Scientist: The target is a Roadblock/LAMTOR2 domain-containing protein from a Candidatus Lokiarchaeota archaeon.

Target sequence (residues unprefixed): MRDRLISHSQVSYFLNKVIQNFPNFAAGVVADKNGFPLASKITHNFPYREQDLALEAIADERNFIPSSQYVKVKRSLNQNGTIKLLLILHKPNQYVNGFKKLKNIIRRQILF

Starting antibody Fv (heavy chain H:, light chain L:, each numbered sequentially): VH: QVQLQESGAELVRPGASVKLSCKASGYTLDIAYYNWVKQRPGQGLEWIGNIREYDGNTNYNQKFKDKATLTVDKSSNTAYIQLSSPTSEDSAVYYCTRNTFRFEYWGQGTTLTVSA VL: DIQLTQSPALMSASPGEKVTMTCSASSSVRFIYWYQQKPRSSPKPWIYLTSKLDSGVPARFSGSGSGTSYSLTISSMEAEDAATYYCQQFYNSRFTFGGGTKLELK

Computed backbone of the complex, before any changes:
């Protein structure tokens, strides 16, 4: 019997709250440690799919989305590292306050 | 720990519609795909299709799109595959899995025998 | 759909031998996943993202490759490694399996 169930709506709301702090947003995903996408948002002209984002979010060594065109922001959303966030931002990145807000959003959330 | 319990073995006559089930438990996320995989005796694995739990979105292997119908009942945490107009070619073990691109959790398999 | 061809279909190895089996794709793929299946059992996840070992998989296993050519290697065969191994990929939300390589203990 499961104790708590995390819904797609809850994860999407969290992701949208993060995205609001990055006007240069291109794409983003919340994924589990196996690379399964829990929620995503992808701008119209972004050339990679949700599954590519989820794999990039868990990647240690291989780059599946080239970094020369983008800033990649990878974060663990929980202490045991089982839930990952990836944001893809257009260069150049000018939004220092977005990163401070992201740190606070991750620290204060109780979803994960 | 995620566990998948599939329905029991089935023996059906050709043409009699059949519906197999896969009940999931032990997961903490309702964001999942259920996948179905066919294996005929002495043969390899064939992916049939998947269904996303929260909205019922489906993807099918083209080979099976007119044979198989995938559904999910969120209230019972159970995924289903219905096989239309079964023939002896449909005699196989049917596995369910839970995830999208990596089949981490597998059911025990359901043997379907279509009498000929 | 992308076709996966596994070679050889059947092979044997003595304890201690190095084993290599291949998975070739009809077009370039991003990753290959491997599954181990023993008789009367469900397949088990074995290697993911081409080269990462699933939980509980012995360190003697490794995976490698890119593009259209991938392999699974056992550095030193053990009796428990006798099984059928399947490769898998996905593209456009569709999955395909290779035909399998049956590995027997010699």
């Amino acid at each position: 019997m499961r104790d708590r169930l995390i819904s797609h709506s809850q994860v999407s709301y969290f992701l949208n709250k993060v995205i609001q702090n990055f006007p240069n947003f291109a794409a983003g995903v919340v994924a589990d440690k196996n690379g399964f996408p829990l929620a995503s948002k992808i701008t119209h002209n972004f050339p990679y799919r949700e599954q590519d984002l989820a794999l990039e979010a868990i990647a240690d060594e291989r780059n599946f989305i080239p970094s020369s065109q983008y800033v990649k922001v990878k974060r663990s959303l929980n202490q045991n590292g089982t839930i990952k966030l990836l944001l893809i931002l257009h260069k150049p990145n000018q939004y220092v306050n977005g990163f401070k807000k992201l740190k606070n959003i991750i620290r204060r959330q109780i979803l994960f | 720990q995620v566990q998948l319990q599939e329905s029991g073995a089935e023996l059906v006559r050709p043409g009699a519609s059949v519906k197999l089930s896969c009940k999931a438990s032990g997961y903490t996320l309702d964001i999942a795909y259920y996948n179905w995989v066919k294996q005929r005796p002495g043969q390899g694995l064939e992916w049939i299709g998947n269904i996303r739990e929260y909205d019922g979105n489906t993807n099918y292997n083209q080979k099976f799109k007119d044979k198989a119908t995938l559904t999910v009942d969120k209230s019972s945490n159970t995924a289903y595959i219905q096989l239309s107009s079964p023939t002896s070619e449909d005699s196989a073990v049917y596995y369910c899995t839970r995830n999208t691109f990596r089949f981490e959790y597998w059911g025990q398999g359901t043997t379907l025998t279509v009498s000929a | 759909d992308i076709q996966l061809t596994q070679s050889p279909a059947l092979m044997s190895a003595s304890p201690g031998e190095k084993v290599t089996m291949t998975c070739s794709a009809s077009s370039s793929v991003r990753f290959i996943y491997w599954y181990q299946q023993k008789p009367r059992s469900s397949p088990k996840p074995w290697i993911y993202l081409t080269s990462k070992l699933d939980s509980g998989v012995p360190a003697r296993f490794s995976g490698s490759g890119s593009g259209t050519s991938y392999s699974l290697t056992i550095s030193s065969m053990e009796a428990e490694d006798a099984a059928t191994y399947y490769c898998q990929q996905f593209y456009n939300s569709r999955f395909t399996f290779g035909g399998g390589t049956k590995l027997e203990l010699k």

All structures and binding outcomes here are predicted, not measured.

What does L:Phe90Tyr do in the first round?

Colleague: The phenylalanine, in CDR-L3, grazes Gln51 and Leu55. Predicted binding is essentially unchanged. Tyrosine rests against Gln51, while L:Lys52 loses its salt bridge to Asp60. The added hydroxyl seems to offer no net benefit.

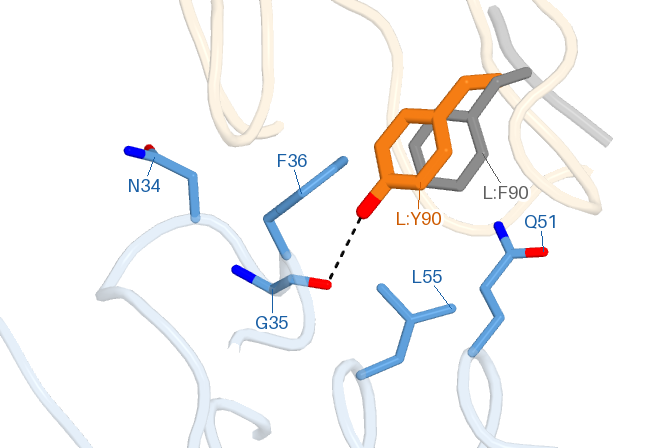
L:Phe90Tyr near Phe36, Gln51 and Leu55, with the old side chain gray, the new one orange and target residues blue. Each close-up shows one of several predicted models, with close polar atoms joined by dashes; the text counts only contacts that most of the models share.

Scientist: What about H:Glu104Ile?

Colleague: This CDR-H3 glutamate hydrogen-bonds to Asn34. The predicted effect is negative, and the variant cannot be placed reliably. Isoleucine's side chain cannot hydrogen-bond, which may explain the loss.

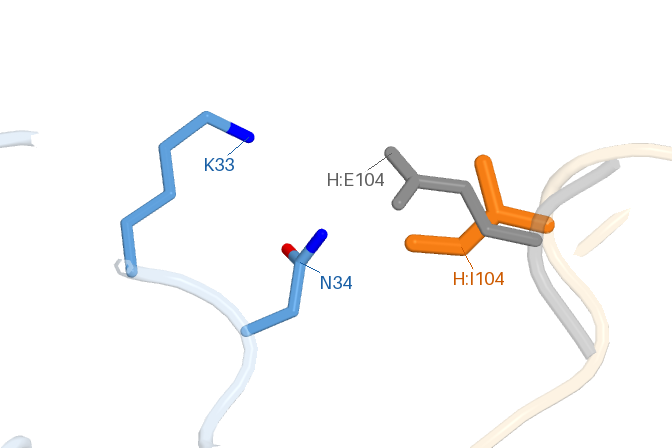
H:Glu104Ile near Lys33 and Asn34, overlaid on the earlier design's pose.

Scientist: And H:Tyr33Met, in CDR-H1?

Colleague: The tyrosine lies against Phe36. The calculation has no real preference. Methionine keeps that contact, so a flexible hydrophobic side chain apparently suffices in this pose.

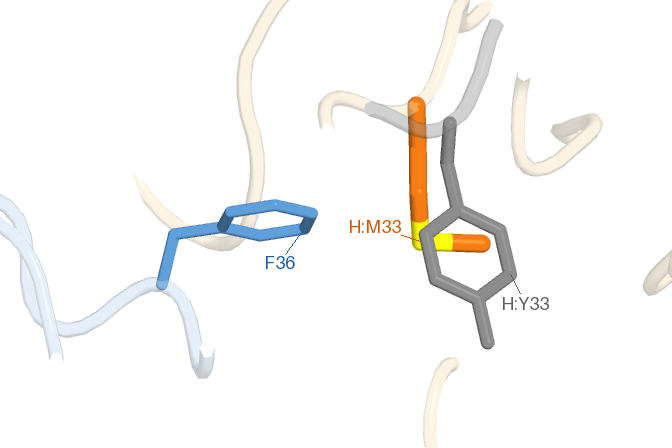
H:Tyr33Met beside Phe36.

Scientist: How does H:Ile31Leu/L:Arg30Lys/L:Phe31Thr fare?

Colleague: H:Ile31 nestles among Ser7, His8, Phe36 and Leu38. In CDR-L1, L:Arg30 forms a salt bridge with Asp52, and L:Phe31 contacts Leu55 and Phe64. The variant is predicted to bind far worse, with no dependable pose. Reshaping one hydrophobic contact while shrinking another could be responsible, but the substitutions cannot be separated.

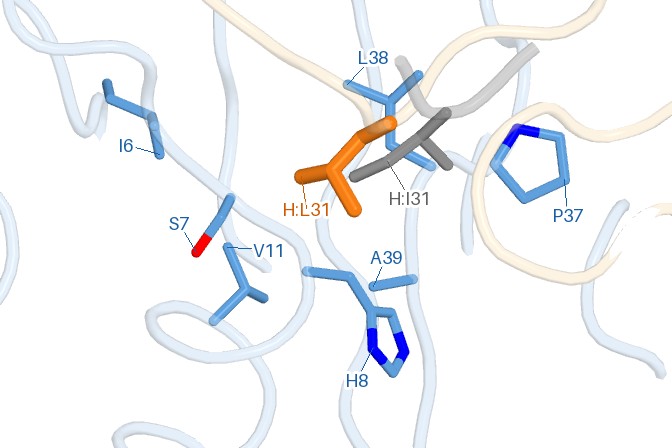
H:Ile31Leu near Ser7, His8, Val11 and Leu38.

Scientist: What happens with H:Leu29Thr/H:Phe101Leu/H:Arg102Ala?

Colleague: The original residues touch Ile6, Gly35 and Asn34, respectively. This is a large predicted gain, and it becomes the incumbent. The pose shifts: H:Thr29 hydrogen-bonds to the Ile6 backbone, H:Leu101 meets Leu38, and the H:Ala102 backbone bonds to Asp32. H:Tyr33 and H:Asn50 gain hydrogen bonds to Glu50 and Gln51, though H:Thr28 and H:Asp30 lose their backbone bonds to Ile6. Smaller side chains may let CDR-H3 settle closer, but the credit is shared.

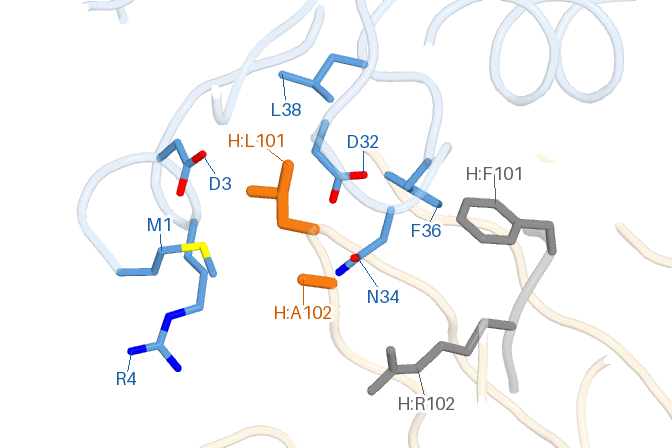
H:Phe101Leu/H:Arg102Ala near Asp32, Asn34, Phe36 and Leu38.

Scientist: From there, what of H:Tyr33Phe/H:Tyr54Leu/L:Leu49Phe?

Colleague: H:Tyr33 contacts Phe36 and Gln51 and bonds to Glu50. H:Tyr54, in CDR-H2, leans on His8 and hydrogen-bonds to it, while L:Leu49, in CDR-L2, touches Asn34 and Ile58. The calculation strongly disfavors the set and finds no convincing pose. Removing both hydroxyls, or crowding Ile58 with a ring, might be the cause.

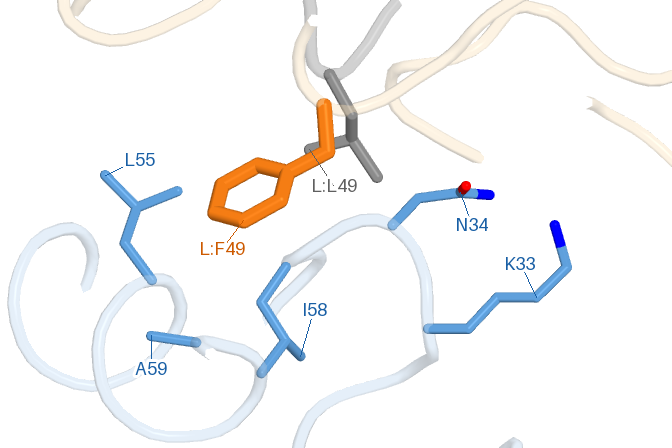
L:Leu49Phe near Asn34, Leu55 and Ile58.

Scientist: And H:Tyr33Asp/H:Tyr54Phe/H:Ala102Arg?

Colleague: The tyrosines hold the contacts just described, and the alanine's backbone bonds to Asp32. This is predicted to weaken binding greatly. H:Asp33 and H:Phe54 still touch Phe36 and His8, but without the hydrogen bonds, and H:Arg102 bonds to Asn34 instead. Contacts with Gln51 and Asp52 also disappear. A carboxylate probably suits aromatic Phe36 poorly, though any of the substitutions could contribute.

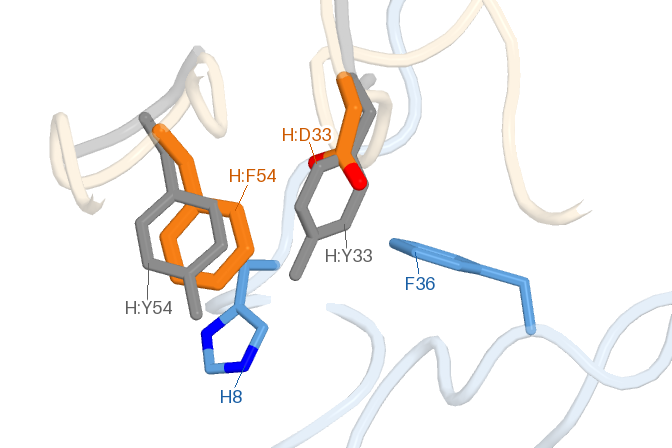
H:Tyr33Asp/H:Tyr54Phe beside Phe36 and His8.

Scientist: What does L:Asp54Glu do?

Colleague: This CDR-L2 aspartate has no lasting contact with the target. The predicted effect is neutral, so the incumbent stays. The longer glutamate reaches Lys33 for a salt bridge, while H:Asn50 loses its bond to Gln51, and the two may offset each other.

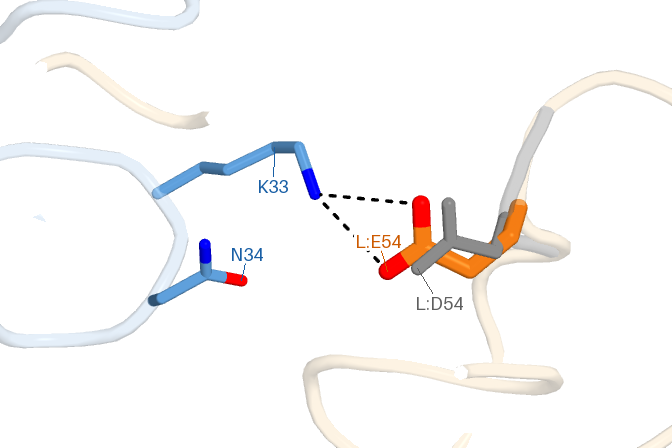
L:Asp54Glu near Lys33 and Asn34.

Scientist: How about H:Glu104Thr/L:Phe90Leu/L:Ser93Gly?

Colleague: H:Glu104 no longer makes a consistent contact. L:Phe90 lies against Gln51, Asp52 and Leu55, and the L:Ser93 backbone bonds to Asp52. The combination is predicted to bind better and is carried forward. In a shifted pose, H:Thr104 hydrogen-bonds to Asn34, L:Leu90 fits against Gly35 and Leu55, and L:Gly93 skims Gln51. H:Asn99 gains a bond to Asp32, H:Ile31 trades Phe36 for Val11, and H:Tyr33 swaps its Glu50 bond for one to the Pro37 backbone. A closer fit around the target's Asp32–Pro37 stretch may explain the joint gain.

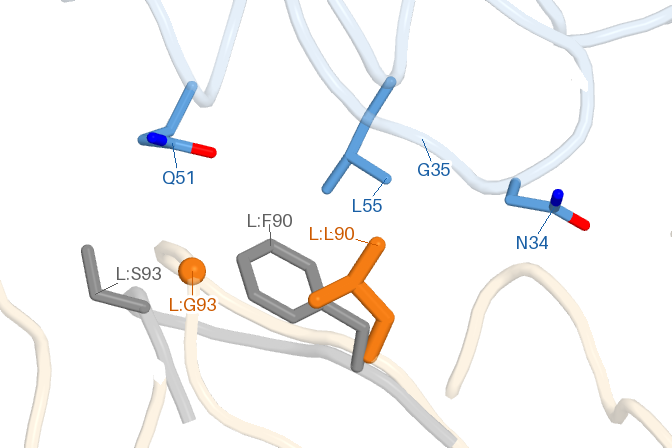
L:Phe90Leu/L:Ser93Gly near Gly35, Gln51 and Leu55.

Scientist: What comes of L:Phe31Ile/L:Tyr48Gln/L:Lys52Tyr?

Colleague: L:Phe31 covers Leu55, Ile58 and Ala59, the framework residue L:Tyr48 rests on Lys33, and L:Lys52 pairs with Asp60. The result is a large predicted loss. L:Ile31 reaches only Leu55, while L:Gln48 and L:Tyr52 merely brush Asn34 and Asp60. H:Tyr33 and H:Asn99 lose hydrogen bonds too. New heavy-chain contacts with Ile6 apparently cannot make up for the lost packing and salt bridge.

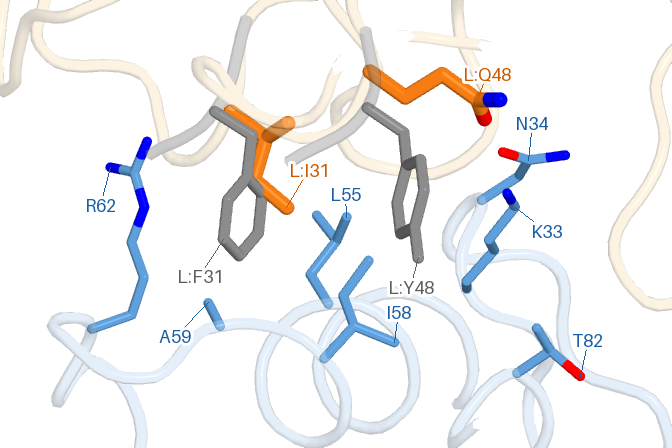
L:Phe31Ile/L:Tyr48Gln near Lys33, Asn34, Leu55, Ile58 and Ala59.

Scientist: What about H:Leu101Tyr?

Colleague: The leucine now sits against Ile6. Tyrosine is disfavored by the calculation. It touches more, reaching Ile6, Asp32, Phe36 and Leu38 and bonding to the Arg4 backbone. But the pose moves, breaking the links from H:Ile31 to Val11, H:Tyr33 to Pro37 and H:Asn99 to Asp32. The ring probably makes its contacts at its neighbors' expense.

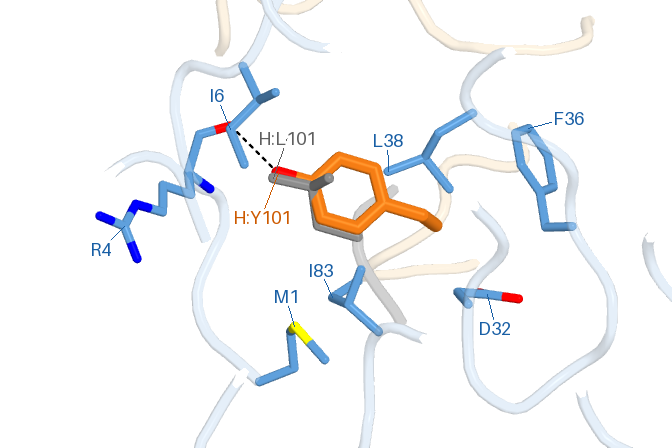
H:Leu101Tyr among Arg4, Ile6, Asp32, Phe36 and Leu38.

Scientist: And L:Tyr91Ser?

Colleague: That CDR-L3 tyrosine has no persistent partner on the target. The predicted effect is positive, making this the incumbent. Serine only grazes Leu55, but L:Arg30 gains a hydrogen bond to the Leu55 backbone. The benefit may be indirect, with less bulk letting the neighboring loop settle.

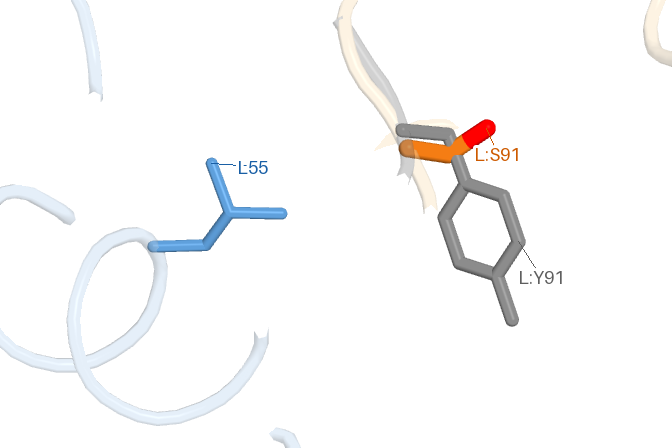
L:Tyr91Ser beside Leu55.

Scientist: What does L:Phe95Ile do in the same loop?

Colleague: The phenylalanine meets the target's Phe36. This substitution is predicted to weaken binding. Isoleucine makes no stable contact, and L:Arg30 and L:Leu90 lose interactions with Leu55, although the heavy chain gains contacts with Ile6 and Thr82. The ring's reach toward Phe36 seems to matter.

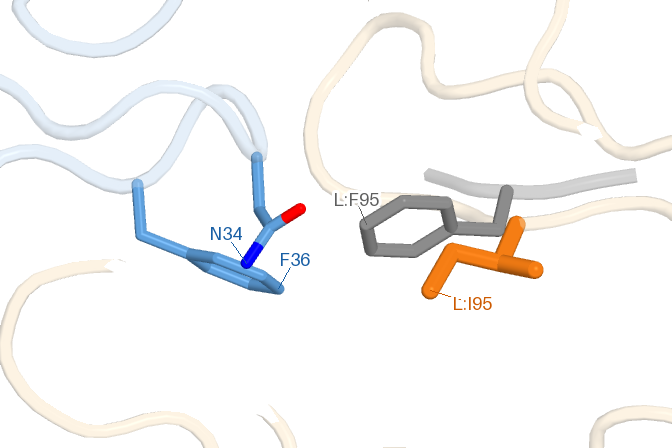
L:Phe95Ile near Asn34 and Phe36.

Scientist: How does H:Thr100Glu/H:Phe103Asp/L:Asp54Glu turn out?

Colleague: H:Thr100 has no regular contact, H:Phe103 skims Asn34, and L:Asp54 by now pairs with Lys33. The calculation favors this set, which becomes the incumbent. The new residues make the same contacts as the old. Elsewhere, H:Thr29 packs against Ile6 and H:Asp30 regains its backbone bond there. Contacts at the substituted positions don't explain the gain, and L:Asp54Glu alone was neutral earlier.

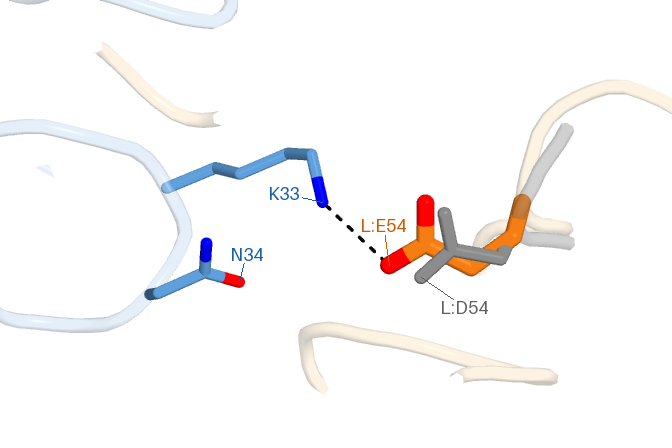
L:Asp54Glu near Lys33 and Asn34.

Scientist: What about H:Tyr33Phe/H:Asn35Val/H:Arg52Phe?

Colleague: H:Tyr33 lies against Phe36 and Pro37 and bonds to the Pro37 backbone. H:Asn35 brushes Phe36, and H:Arg52 forms a salt bridge with Glu50. Predicted binding is worse. H:Phe33 keeps the packing, H:Val35 meets Phe36, and H:Phe52 meets His8. However, the Pro37 bond and the salt bridge are gone, as is the bond from H:Tyr54 to His8. Extra hydrophobic contact seems a poor exchange for them.

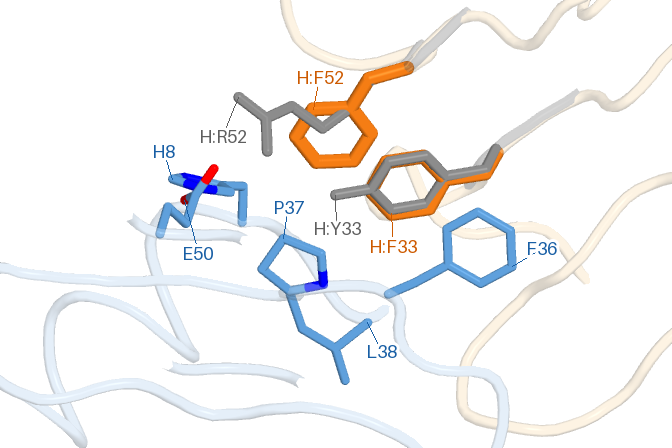
H:Tyr33Phe/H:Arg52Phe near His8, Phe36, Pro37 and Glu50.

Scientist: And H:Tyr33Leu/H:Asn35Asp/L:Glu54Gly?

Colleague: The heavy-chain pair starts with those same contacts, and L:Glu54 pairs with Lys33. The predicted effect is strongly negative. H:Leu33 retains only Phe36, and neither H:Asp35 nor L:Gly54 holds a contact. H:Thr29 loses its Ile6 bond and L:Phe95 leaves Phe36, though H:Arg52 reaches Phe36 and H:Ala102 bonds to Lys33. Losing several anchors together probably accounts for it.

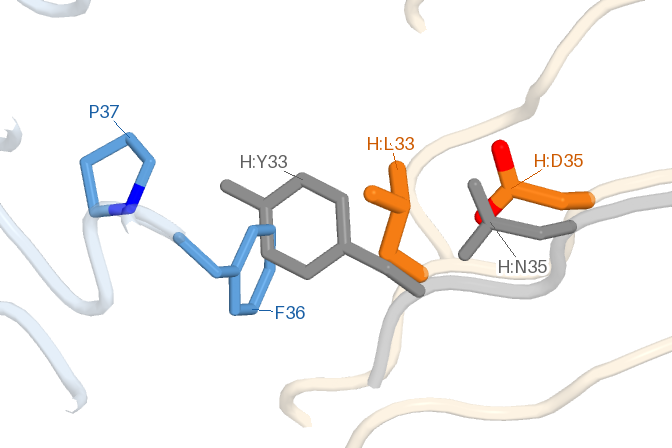
H:Tyr33Leu/H:Asn35Asp near Phe36 and Pro37.

Scientist: What happens with H:Tyr54Trp/H:Ala102Ile/L:Arg30Ser?

Colleague: H:Tyr54 packs and hydrogen-bonds with His8. H:Ala102 makes backbone bonds to Asp32 and Asn34 and touches Lys33 and Thr82. L:Arg30 contacts Leu55 and Phe64 and pairs with Glu56. There is no clear predicted change, so the incumbent stays. Tryptophan keeps both His8 interactions. Isoleucine gives up Asp32 and Lys33 but adds Ile83, and serine bonds to Arg62 instead. Gains and losses may balance.

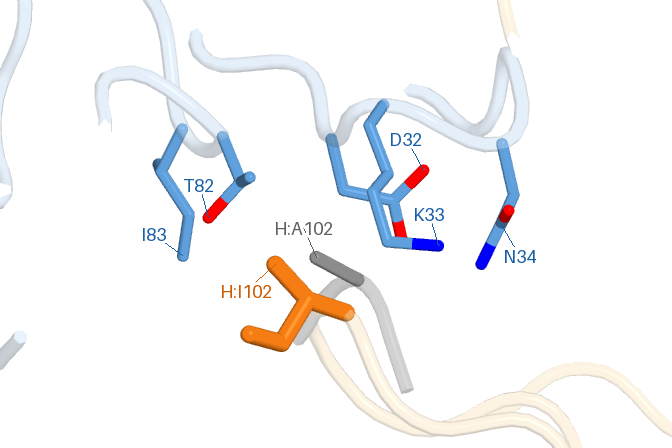
H:Ala102Ile among Asp32, Lys33, Asn34, Thr82 and Ile83.

Scientist: Which design is best overall?

Colleague: The round 14 design, which is predicted to bind far better than the start, with a confidently modelled interface. It carries H:Leu29Thr/H:Thr100Glu/H:Phe101Leu/H:Arg102Ala/H:Phe103Asp/H:Glu104Thr and L:Asp54Glu/L:Phe90Leu/L:Tyr91Ser/L:Ser93Gly.

Its sequence is: VH: QVQLQESGAELVRPGASVKLSCKASGYTTDIAYYNWVKQRPGQGLEWIGNIREYDGNTNYNQKFKDKATLTVDKSSNTAYIQLSSPTSEDSAVYYCTRNELADTYWGQGTTLTVSA VL: DIQLTQSPALMSASPGEKVTMTCSASSSVRFIYWYQQKPRSSPKPWIYLTSKLESGVPARFSGSGSGTSYSLTISSMEAEDAATYYCQQLSNGRFTFGGGTKLELK

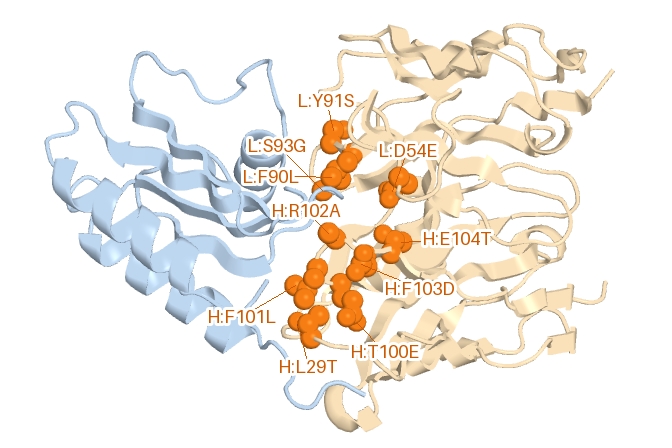
The final complex, with the target pale blue, the binder pale orange and side chains that differ from the start as orange spheres.

Scientist: So what does this target want from a binder?

Colleague: The predictions favor a close fit around Asp32 through Leu38. That means polar H:Asn99 and H:Thr104 for Asn34, leucine at H:101, and alanine at H:102, whose backbone bonds to Asp32 and Asn34. Phe36 is best met by an aromatic ring at L:95 and by H:Tyr33, which also bonds to Pro37.

On one flank, CDR-H1 hydrogen-bonds along the backbone at Ile6 and His8, H:Ile31 supplies hydrophobic packing, and His8 suits a hydrogen-bonding ring at H:54. On the other, Leu55 and Ile58 take hydrophobic L:Phe31, L:Leu49 and L:Leu90, with a small residue favored at L:91. H:Arg52 and L:Glu54 complement the charges of Glu50 and Lys33.

The single substitutions argue against tyrosine at H:101 and isoleucine at H:104 or L:95. The combined ones suggest, less certainly, avoiding a smaller side chain at L:31 or trading hydrogen bonds and salt bridges for hydrophobic bulk.